Nanobody variants against a BrnT family toxin

The nanobody covered a surface of its target, a BrnT family toxin from Hyphomicrobiales, made up of a short strand, the loop leading into it, and a helix near the C-terminus with the tail beyond. Every structure and every effect on binding described here came from computation, not from experiment.

Target sequence: MYFEWDEHKRLRNLEIHLIDFEDAARVFDAPYLKMRSDRGEETRFVAIGVLKGIEIAVVYTERQEACRIISARRARVNERTEYHEALKGSASERPD

Starting nanobody: EVQLVESGGGLVQAGGSLRLSCVASGINIRTHLIAWYRQPPGNERDWVATILGEIIYYADSVKGRFTVSRDNAKNTLYLQMNSLEPEDTATYYCWDHFNKIWGQGTLVTVSS

Folding the sequences together gives this model.
């Protein structure tokens, strides 16, 4: 998988969130939960995964040959909850 | 178009085994959270197992008896069910978390 990003955003993300996009890209080498995160007119995704023992959220878009990283931060409480509920099921549903 | 198709259900005596298949199209099961659920007659769907990459979780009621596996080349998820009991009687479904899509289900009946 090929990764790309805006270098100015990488440096700012490292300053603000203490996560380098180069390290965040390693989330995609292990299991991660893909979710939609549409914002405005652009389709975006969030990958919830583990980096060095810490759950992080990587916001990205898909390009033809690349994953474009937009931001990377610690996963929020609601994102961690969604991750755990998706992994272990939380409720029964009736079929229609 | 995303589609999940379960198969392999049938009638089996208690203590027996079955292997269910979930064939996926329109997604790559390698990168999606996929789960097995089951719906006993007249009851709600219950979670059975989840696979995400190399992580696999099982409901307590099936641990040690059921095994999930994946064949990436065939884009197929399997549920190996051993030591079946009448309480395992249900329609079994696979579920793709990302798209919120269910398969049509495959019926498993375990006779005493």

Residues are numbered sequentially along each chain, not by an antibody scheme. In the starting model, binder Leu33, Thr50, Leu52 and Tyr57 gathered around Leu87 of the target helix, while CDR3 reached target Glu82 and the stretch from Leu33 to Arg36. Each variant was made from the current lead, meaning the best design so far, and compared with it.

1. For Asn99 to Asp in CDR3, predicted binding to the target was far lower. Asn99 had formed a hydrogen bond with target Arg36, and the variant could not be placed on the target with confidence. A carboxylate would ordinarily suit a neighbouring arginine, so that contact did not explain the loss. The starting design remained the current lead.

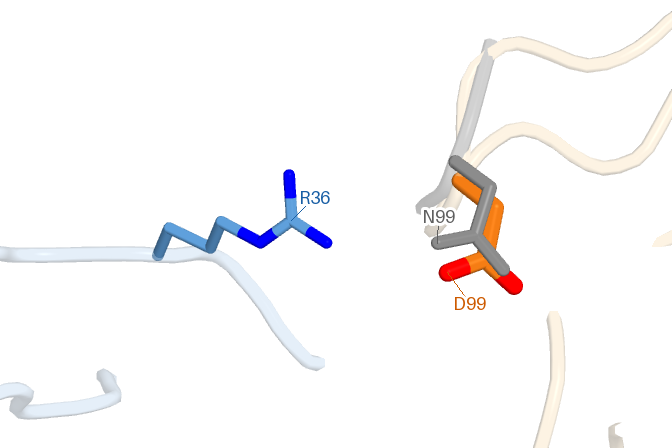
Asn99 to Asp near target Arg36, with the variant laid onto the earlier pose, the old side chain in gray, the new one in orange and the target in blue. These views use one predicted model apiece and draw its polar contacts as dashes; a bond that most other predictions lack is treated as absent in the text.

2. Introduced together into CDR2, Gly53 to Phe and Tyr57 to Trp gave a predicted affinity that was severely compromised. Gly53 had only grazed target Pro31, and Tyr57 had rested against target Leu87 and Lys88. No reliable model of the new complex emerged. Added bulk or the loss of glycine's backbone freedom may have been responsible, but the two replacements were not separated, and both were dropped.

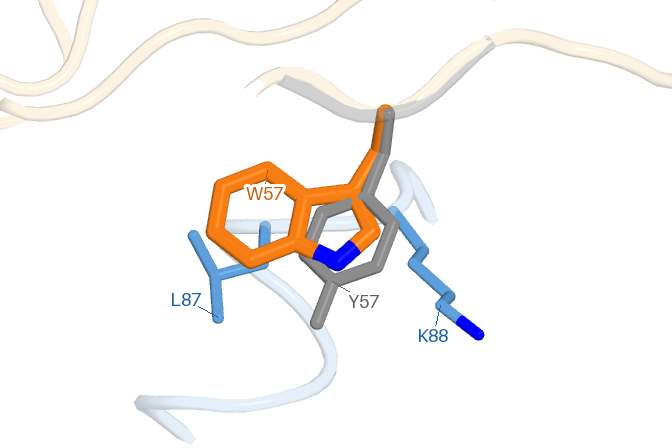
Tyr57 to Trp near target Leu87 and Lys88, with the variant laid onto the earlier pose.

3. The Phe98 to Asn variant, modelled in complex with the target, was seemingly a stronger binder. In CDR3, Phe98 had lain against target Lys34, Met35, Arg36 and Phe45. Asn98 still touched target Lys34 and made hydrogen bonds to the backbone of that residue and of Tyr32. The pose shifted, bringing binder Thr31 against target Ala30 and Tyr32, with a backbone-to-backbone hydrogen bond to the latter. In exchange, binder Leu52 left target Tyr32, binder Ile55 left target Pro31, and binder His97 lost its hydrogen bond to target Glu82. The exposed backbone here probably suited a small amide better than an aromatic ring. This variant became the current lead.

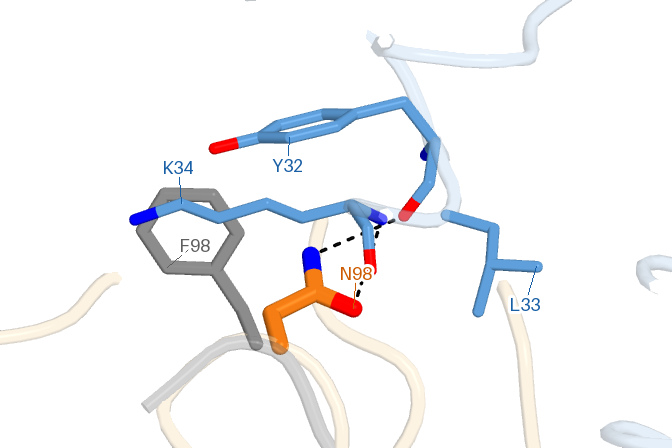
Phe98 to Asn beside target Tyr32, Leu33 and Lys34, with the old binder laid onto the new pose.

4. Predicted affinity for Ile34 to Val in CDR1 was essentially unaltered. Neither side chain made a lasting contact with the target. This position usually points into the nanobody core, which apparently tolerated a slightly smaller residue. Ile34 was retained.

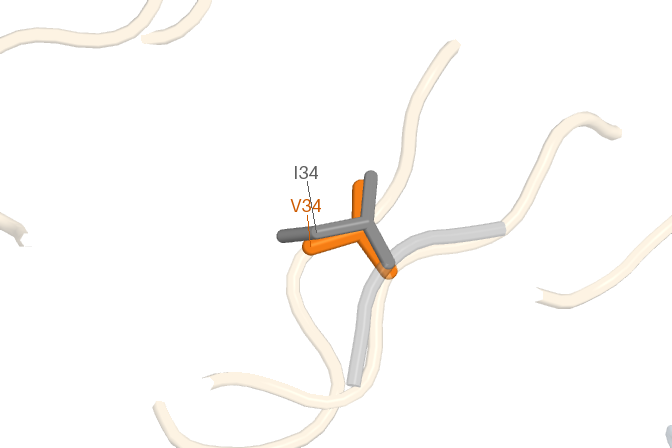
Ile34 to Val, with no target residue close enough to be drawn.

5. For Tyr57 to Glu together with Asn99 to Asp, predicted binding was higher. In the current lead, Tyr57 had touched only target Leu87, whereas Glu57 lay against both Leu87 and Lys88 and formed a salt bridge with the lysine. Binder residue 99 brushed target Lys34 before and after, and binder Leu33 lost contact with target Leu87. Acidic side chains plausibly suited a surface bearing these lysines, though neither replacement could be credited alone. Asp99 had fared badly in the starting design, so its effect seemed to depend on the pose or the accompanying replacements. Both were carried forward.

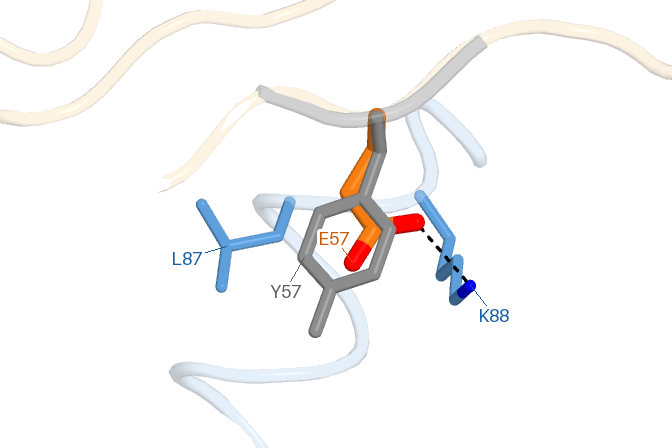
Tyr57 to Glu beside target Leu87 and Lys88.

6. Introduced into this new lead, Ile34 to Val gave a computed affinity that was roughly conserved. The residue again stayed clear of the target. Binder Leu33 regained its contact with target Leu87, but without evident benefit, and the replacement was not kept.

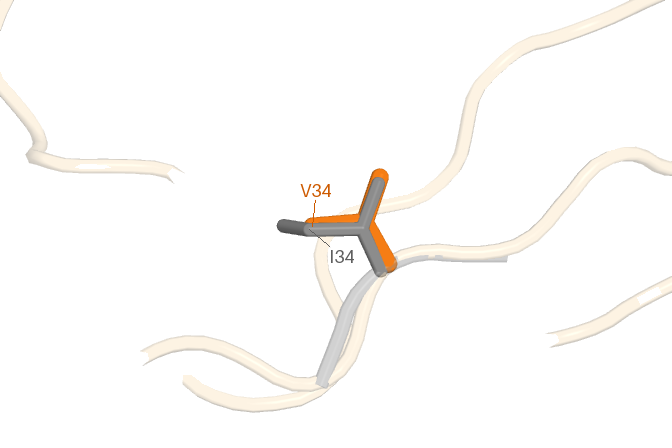
Ile34 to Val, with no target residue within drawing distance.

7. The variant with binder Leu33 to Val, in CDR1, was modelled as a much weaker binder. The leucine had spanned target Leu33 on the strand and Ala86 on the helix. Valine reached only target Leu33, and the salt bridge between binder Glu57 and target Lys88 also disappeared. Although still hydrophobic, valine was probably too short to bridge strand and helix. The leucine stayed.

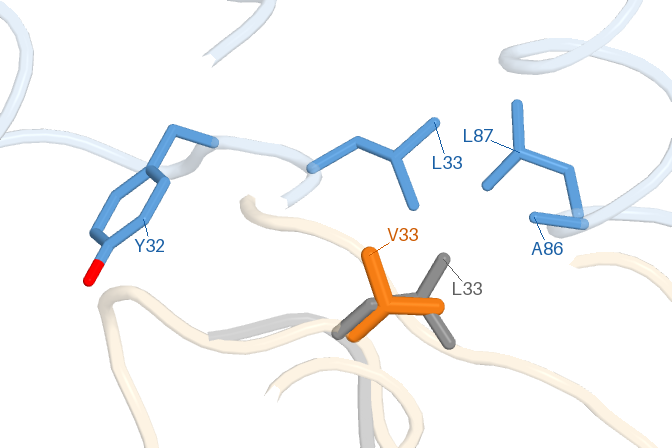
Binder Leu33 to Val among target Tyr32, Leu33, Ala86 and Leu87.

8. Predicted affinity for Asn28 to Pro in CDR1 was improved. Neither residue held a steady contact with the target, but binder Asn98 gained a contact with target Leu33, and binder Lys100 formed a salt bridge with target Glu93 in the tail. Proline restricts the backbone and may have steadied CDR1, although the contacts did not show how the effect reached CDR3. This variant became the current lead.

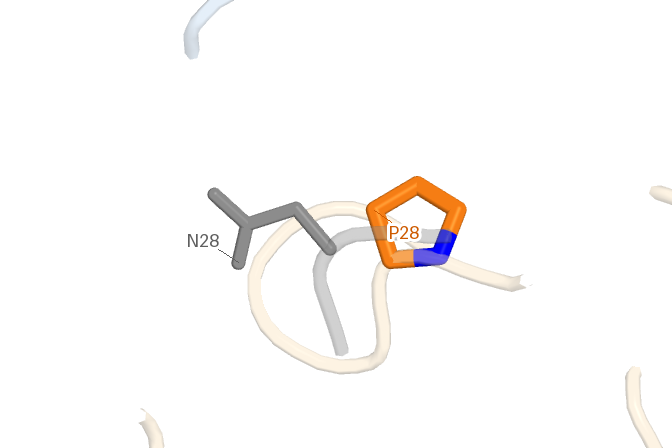
Asn28 to Pro, with no target residue near enough to appear.

9. For Leu52 to Ala in CDR2 with His97 to Tyr in CDR3, computed binding was far lower. Leu52 had nestled among target Pro31, Tyr32, Tyr83 and Leu87, and His97 had lain against target Leu33 and Ala86. The variant yielded no trustworthy binding pose. Alanine may have left a hydrophobic patch uncovered, or tyrosine may have crowded the space between strand and helix. Neither replacement was kept.

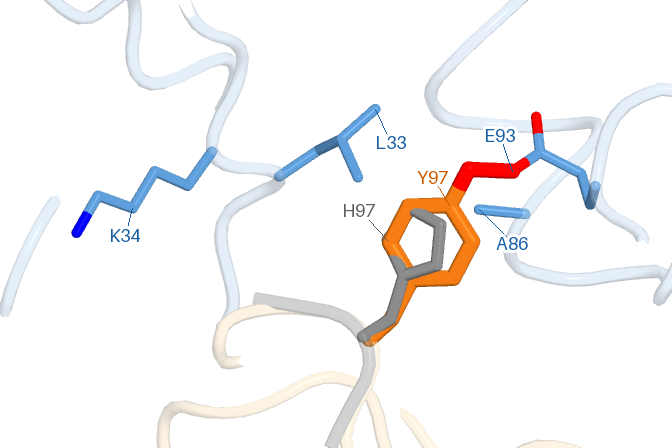
His97 to Tyr near target Leu33, Lys34, Ala86 and Glu93.

10. Introduced into the binder, Asn98 to Tyr left the expected affinity severely compromised. Asn98 had hydrogen-bonded to the backbone of target Tyr32 and Lys34 while touching Leu33 and Lys34. With tyrosine, the binder's position on the target became uncertain. Taken with the earlier phenylalanine, this suggested that the site favored a compact backbone partner over a ring, even one bearing a hydroxyl. Asn98 was retained.

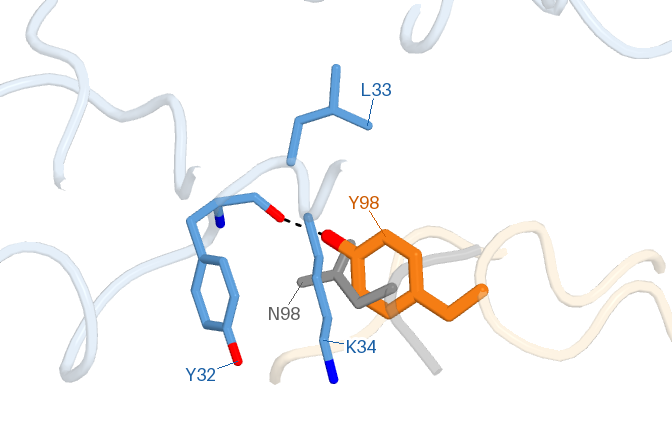
Asn98 to Tyr beside target Tyr32, Leu33 and Lys34.

11. The Leu52 to Trp variant, modelled with the target, was seemingly a far weaker binder. Tryptophan touched the same target residues as leucine (Pro31, Tyr32, Tyr83 and Leu87) and added a hydrogen bond to the Tyr32 backbone. However, binder Asn98 lost its hydrogen bond to the backbone of target Lys34, and binder Lys100 lost its salt bridge with target Glu93. The larger ring may have been accommodated at the expense of the fit of CDR3. Leu52 stayed.

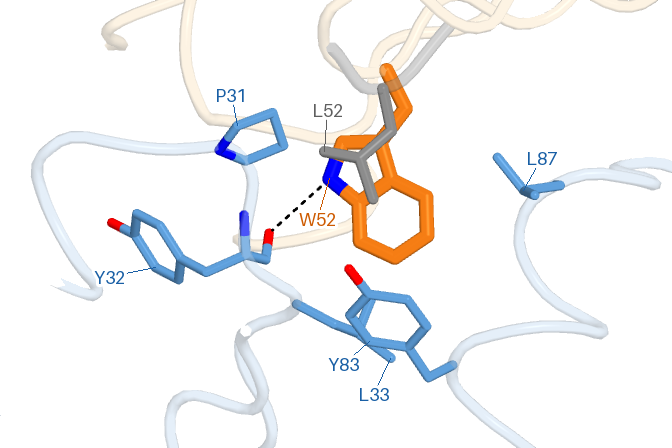
Leu52 to Trp among target Pro31, Tyr32, Leu33, Tyr83 and Leu87.

12. Predicted affinity for Thr31 to His in CDR1, combined with Glu57 to Tyr, was compromised. His31 kept threonine's contacts with target Ala30 and Tyr32, reached Asp29, and hydrogen-bonded to the backbone of target Phe28 and Asp29. Meanwhile binder Arg30 lost its own hydrogen bond to the Asp29 backbone, and binder Leu52 parted from target Tyr32. Tyr57 lay against target Leu87 and Lys88 just as Glu57 had, the glutamate showing no salt bridge in this lead. The decline could not be assigned to either replacement, and both were dropped.

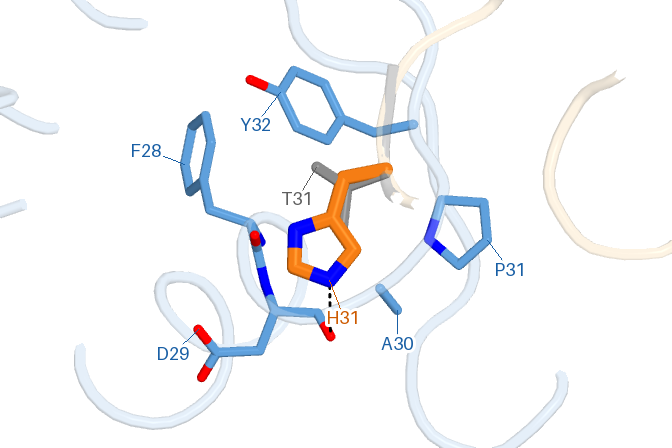
Thr31 to His beside target Phe28, Asp29, Ala30, Pro31 and Tyr32.

13. For Thr31 to Tyr alone, predicted binding was lower. Tyrosine preserved threonine's contacts, spread onto target Asp29 and Pro31, and hydrogen-bonded to the Asp29 backbone. As in the histidine variant, binder Arg30 lost its bond to that backbone. A large residue at position 31 therefore seemed to displace its neighbour's interaction, with no net benefit from the wider contact. Thr31 was retained.

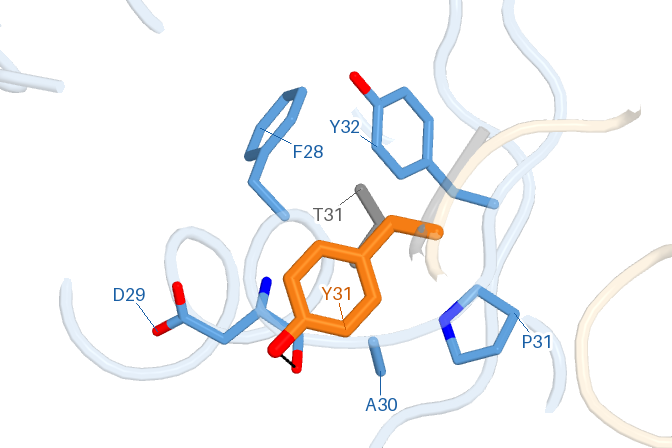
Thr31 to Tyr along the target segment from Phe28 to Tyr32.

14. Introduced into the binder, Leu33 to Arg gave a modelled affinity that was badly compromised. Arginine still touched target Leu33 and Ala86 and formed a salt bridge with Glu93, but gave up Leu87. Binder Thr50 lost its hydrogen bond to the Leu87 backbone, and binder Leu52 separated from target Tyr32 and Tyr83, although binder Thr31 gained a contact with target Asp29. A long, charged side chain probably disturbed the hydrophobic centre more than a salt bridge could repay. The replacement was discarded.

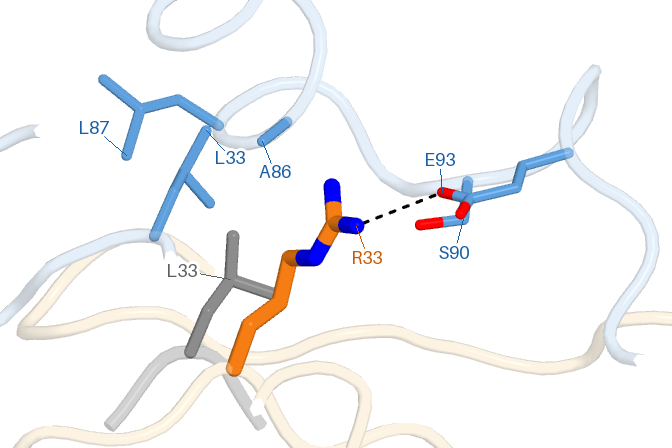
Binder Leu33 to Arg among target Leu33, Ala86, Leu87, Ser90 and Glu93.

15. The Ile55 to Thr variant, modelled in the complex, was seemingly no different as a binder. Both of these branched side chains reached from CDR2 to target Leu87, suggesting that this contact could tolerate a smaller, more polar residue. The current lead kept Ile55.

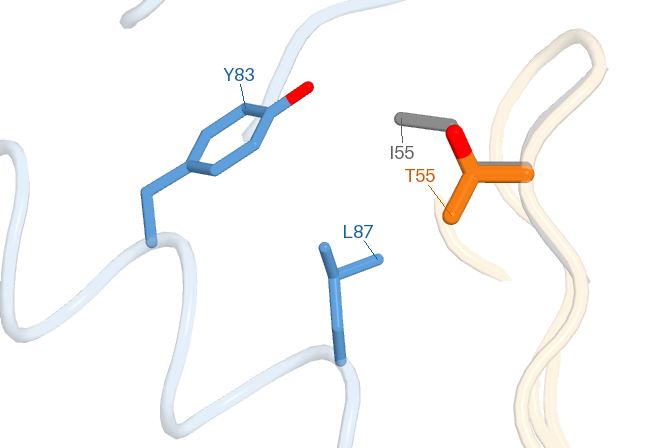
Ile55 to Thr near target Tyr83 and Leu87.

16. Computed affinity for His32 to Arg in CDR1 was compromised. His32 had rested against target Tyr32 and hydrogen-bonded to it, whereas arginine made only glancing contact. Binder Leu52 also lost touch with target Tyr32, and binder His97 with target Ala86. The compact imidazole probably fitted beside the tyrosine better than a long, flexible chain could. His32 stayed.

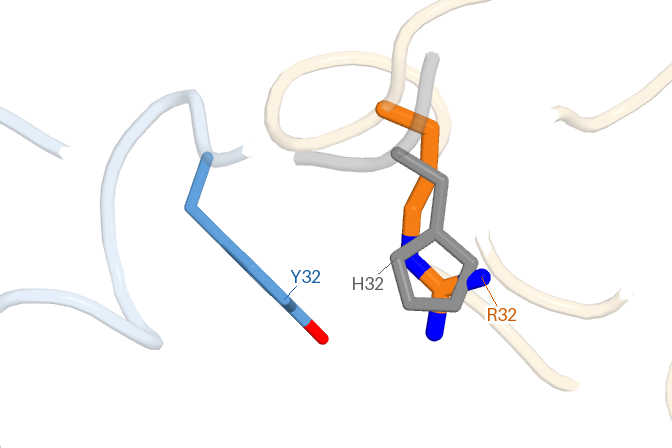
Binder His32 to Arg beside target Tyr32.

The best design overall was variant 8, which carried Asn28 to Pro, Tyr57 to Glu, Phe98 to Asn and Asn99 to Asp. Its predicted binding was far better than that of the starting nanobody, and its interface was modelled with confidence.

Final nanobody: EVQLVESGGGLVQAGGSLRLSCVASGIPIRTHLIAWYRQPPGNERDWVATILGEIIEYADSVKGRFTVSRDNAKNTLYLQMNSLEPEDTATYYCWDHNDKIWGQGTLVTVSS

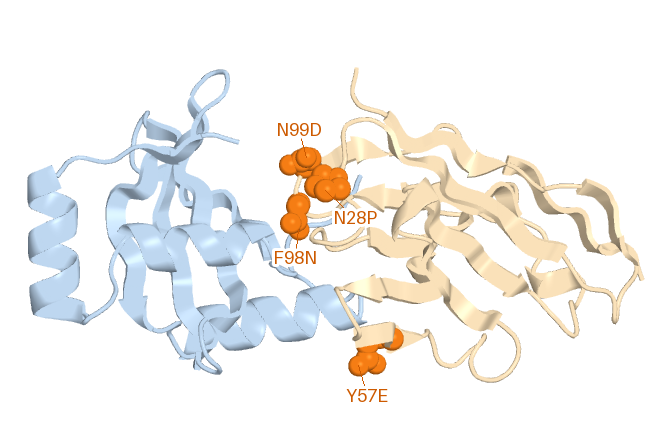
The whole final complex, with the target in pale blue, the binder in pale orange and the side chains that differ from the start as orange spheres.

At the centre of this surface, the predictions favored medium-sized hydrophobic side chains. Binder Leu33 bridged target Leu33, Ala86 and Leu87, and binder Leu52 covered target Pro31, Tyr32, Tyr83 and Leu87. Along the target's loop and strand they favored compact polar residues: Asn98 for the exposed backbone, His32 for target Tyr32, and Thr31, which left binder Arg30 bonded to the backbone of target Asp29. Outside the contact area, proline was favored at binder position 28, while valine at 34 and threonine at 55 made little difference.

Around the rim, the favored design offered complementary charges. Binder Glu57 lay beside target Lys88 and binder Asp99 formed a salt bridge with target Lys34, though their benefit was seen only as a pair. On the target's tail, Glu93 and Arg94 paired with binder Lys100 and Glu44 respectively, and Pro95 sat among binder Tyr37, Trp95 and Trp102, none of which was varied.

The predictions argued against aromatic rings at binder positions 31 and 98, arginine at 32, valine or arginine at 33, and tryptophan at 52. Several of these made a new hydrogen bond or salt bridge while established contacts disappeared elsewhere, and in those cases the predictions favored the smaller side chain that left the rest of the interface in place.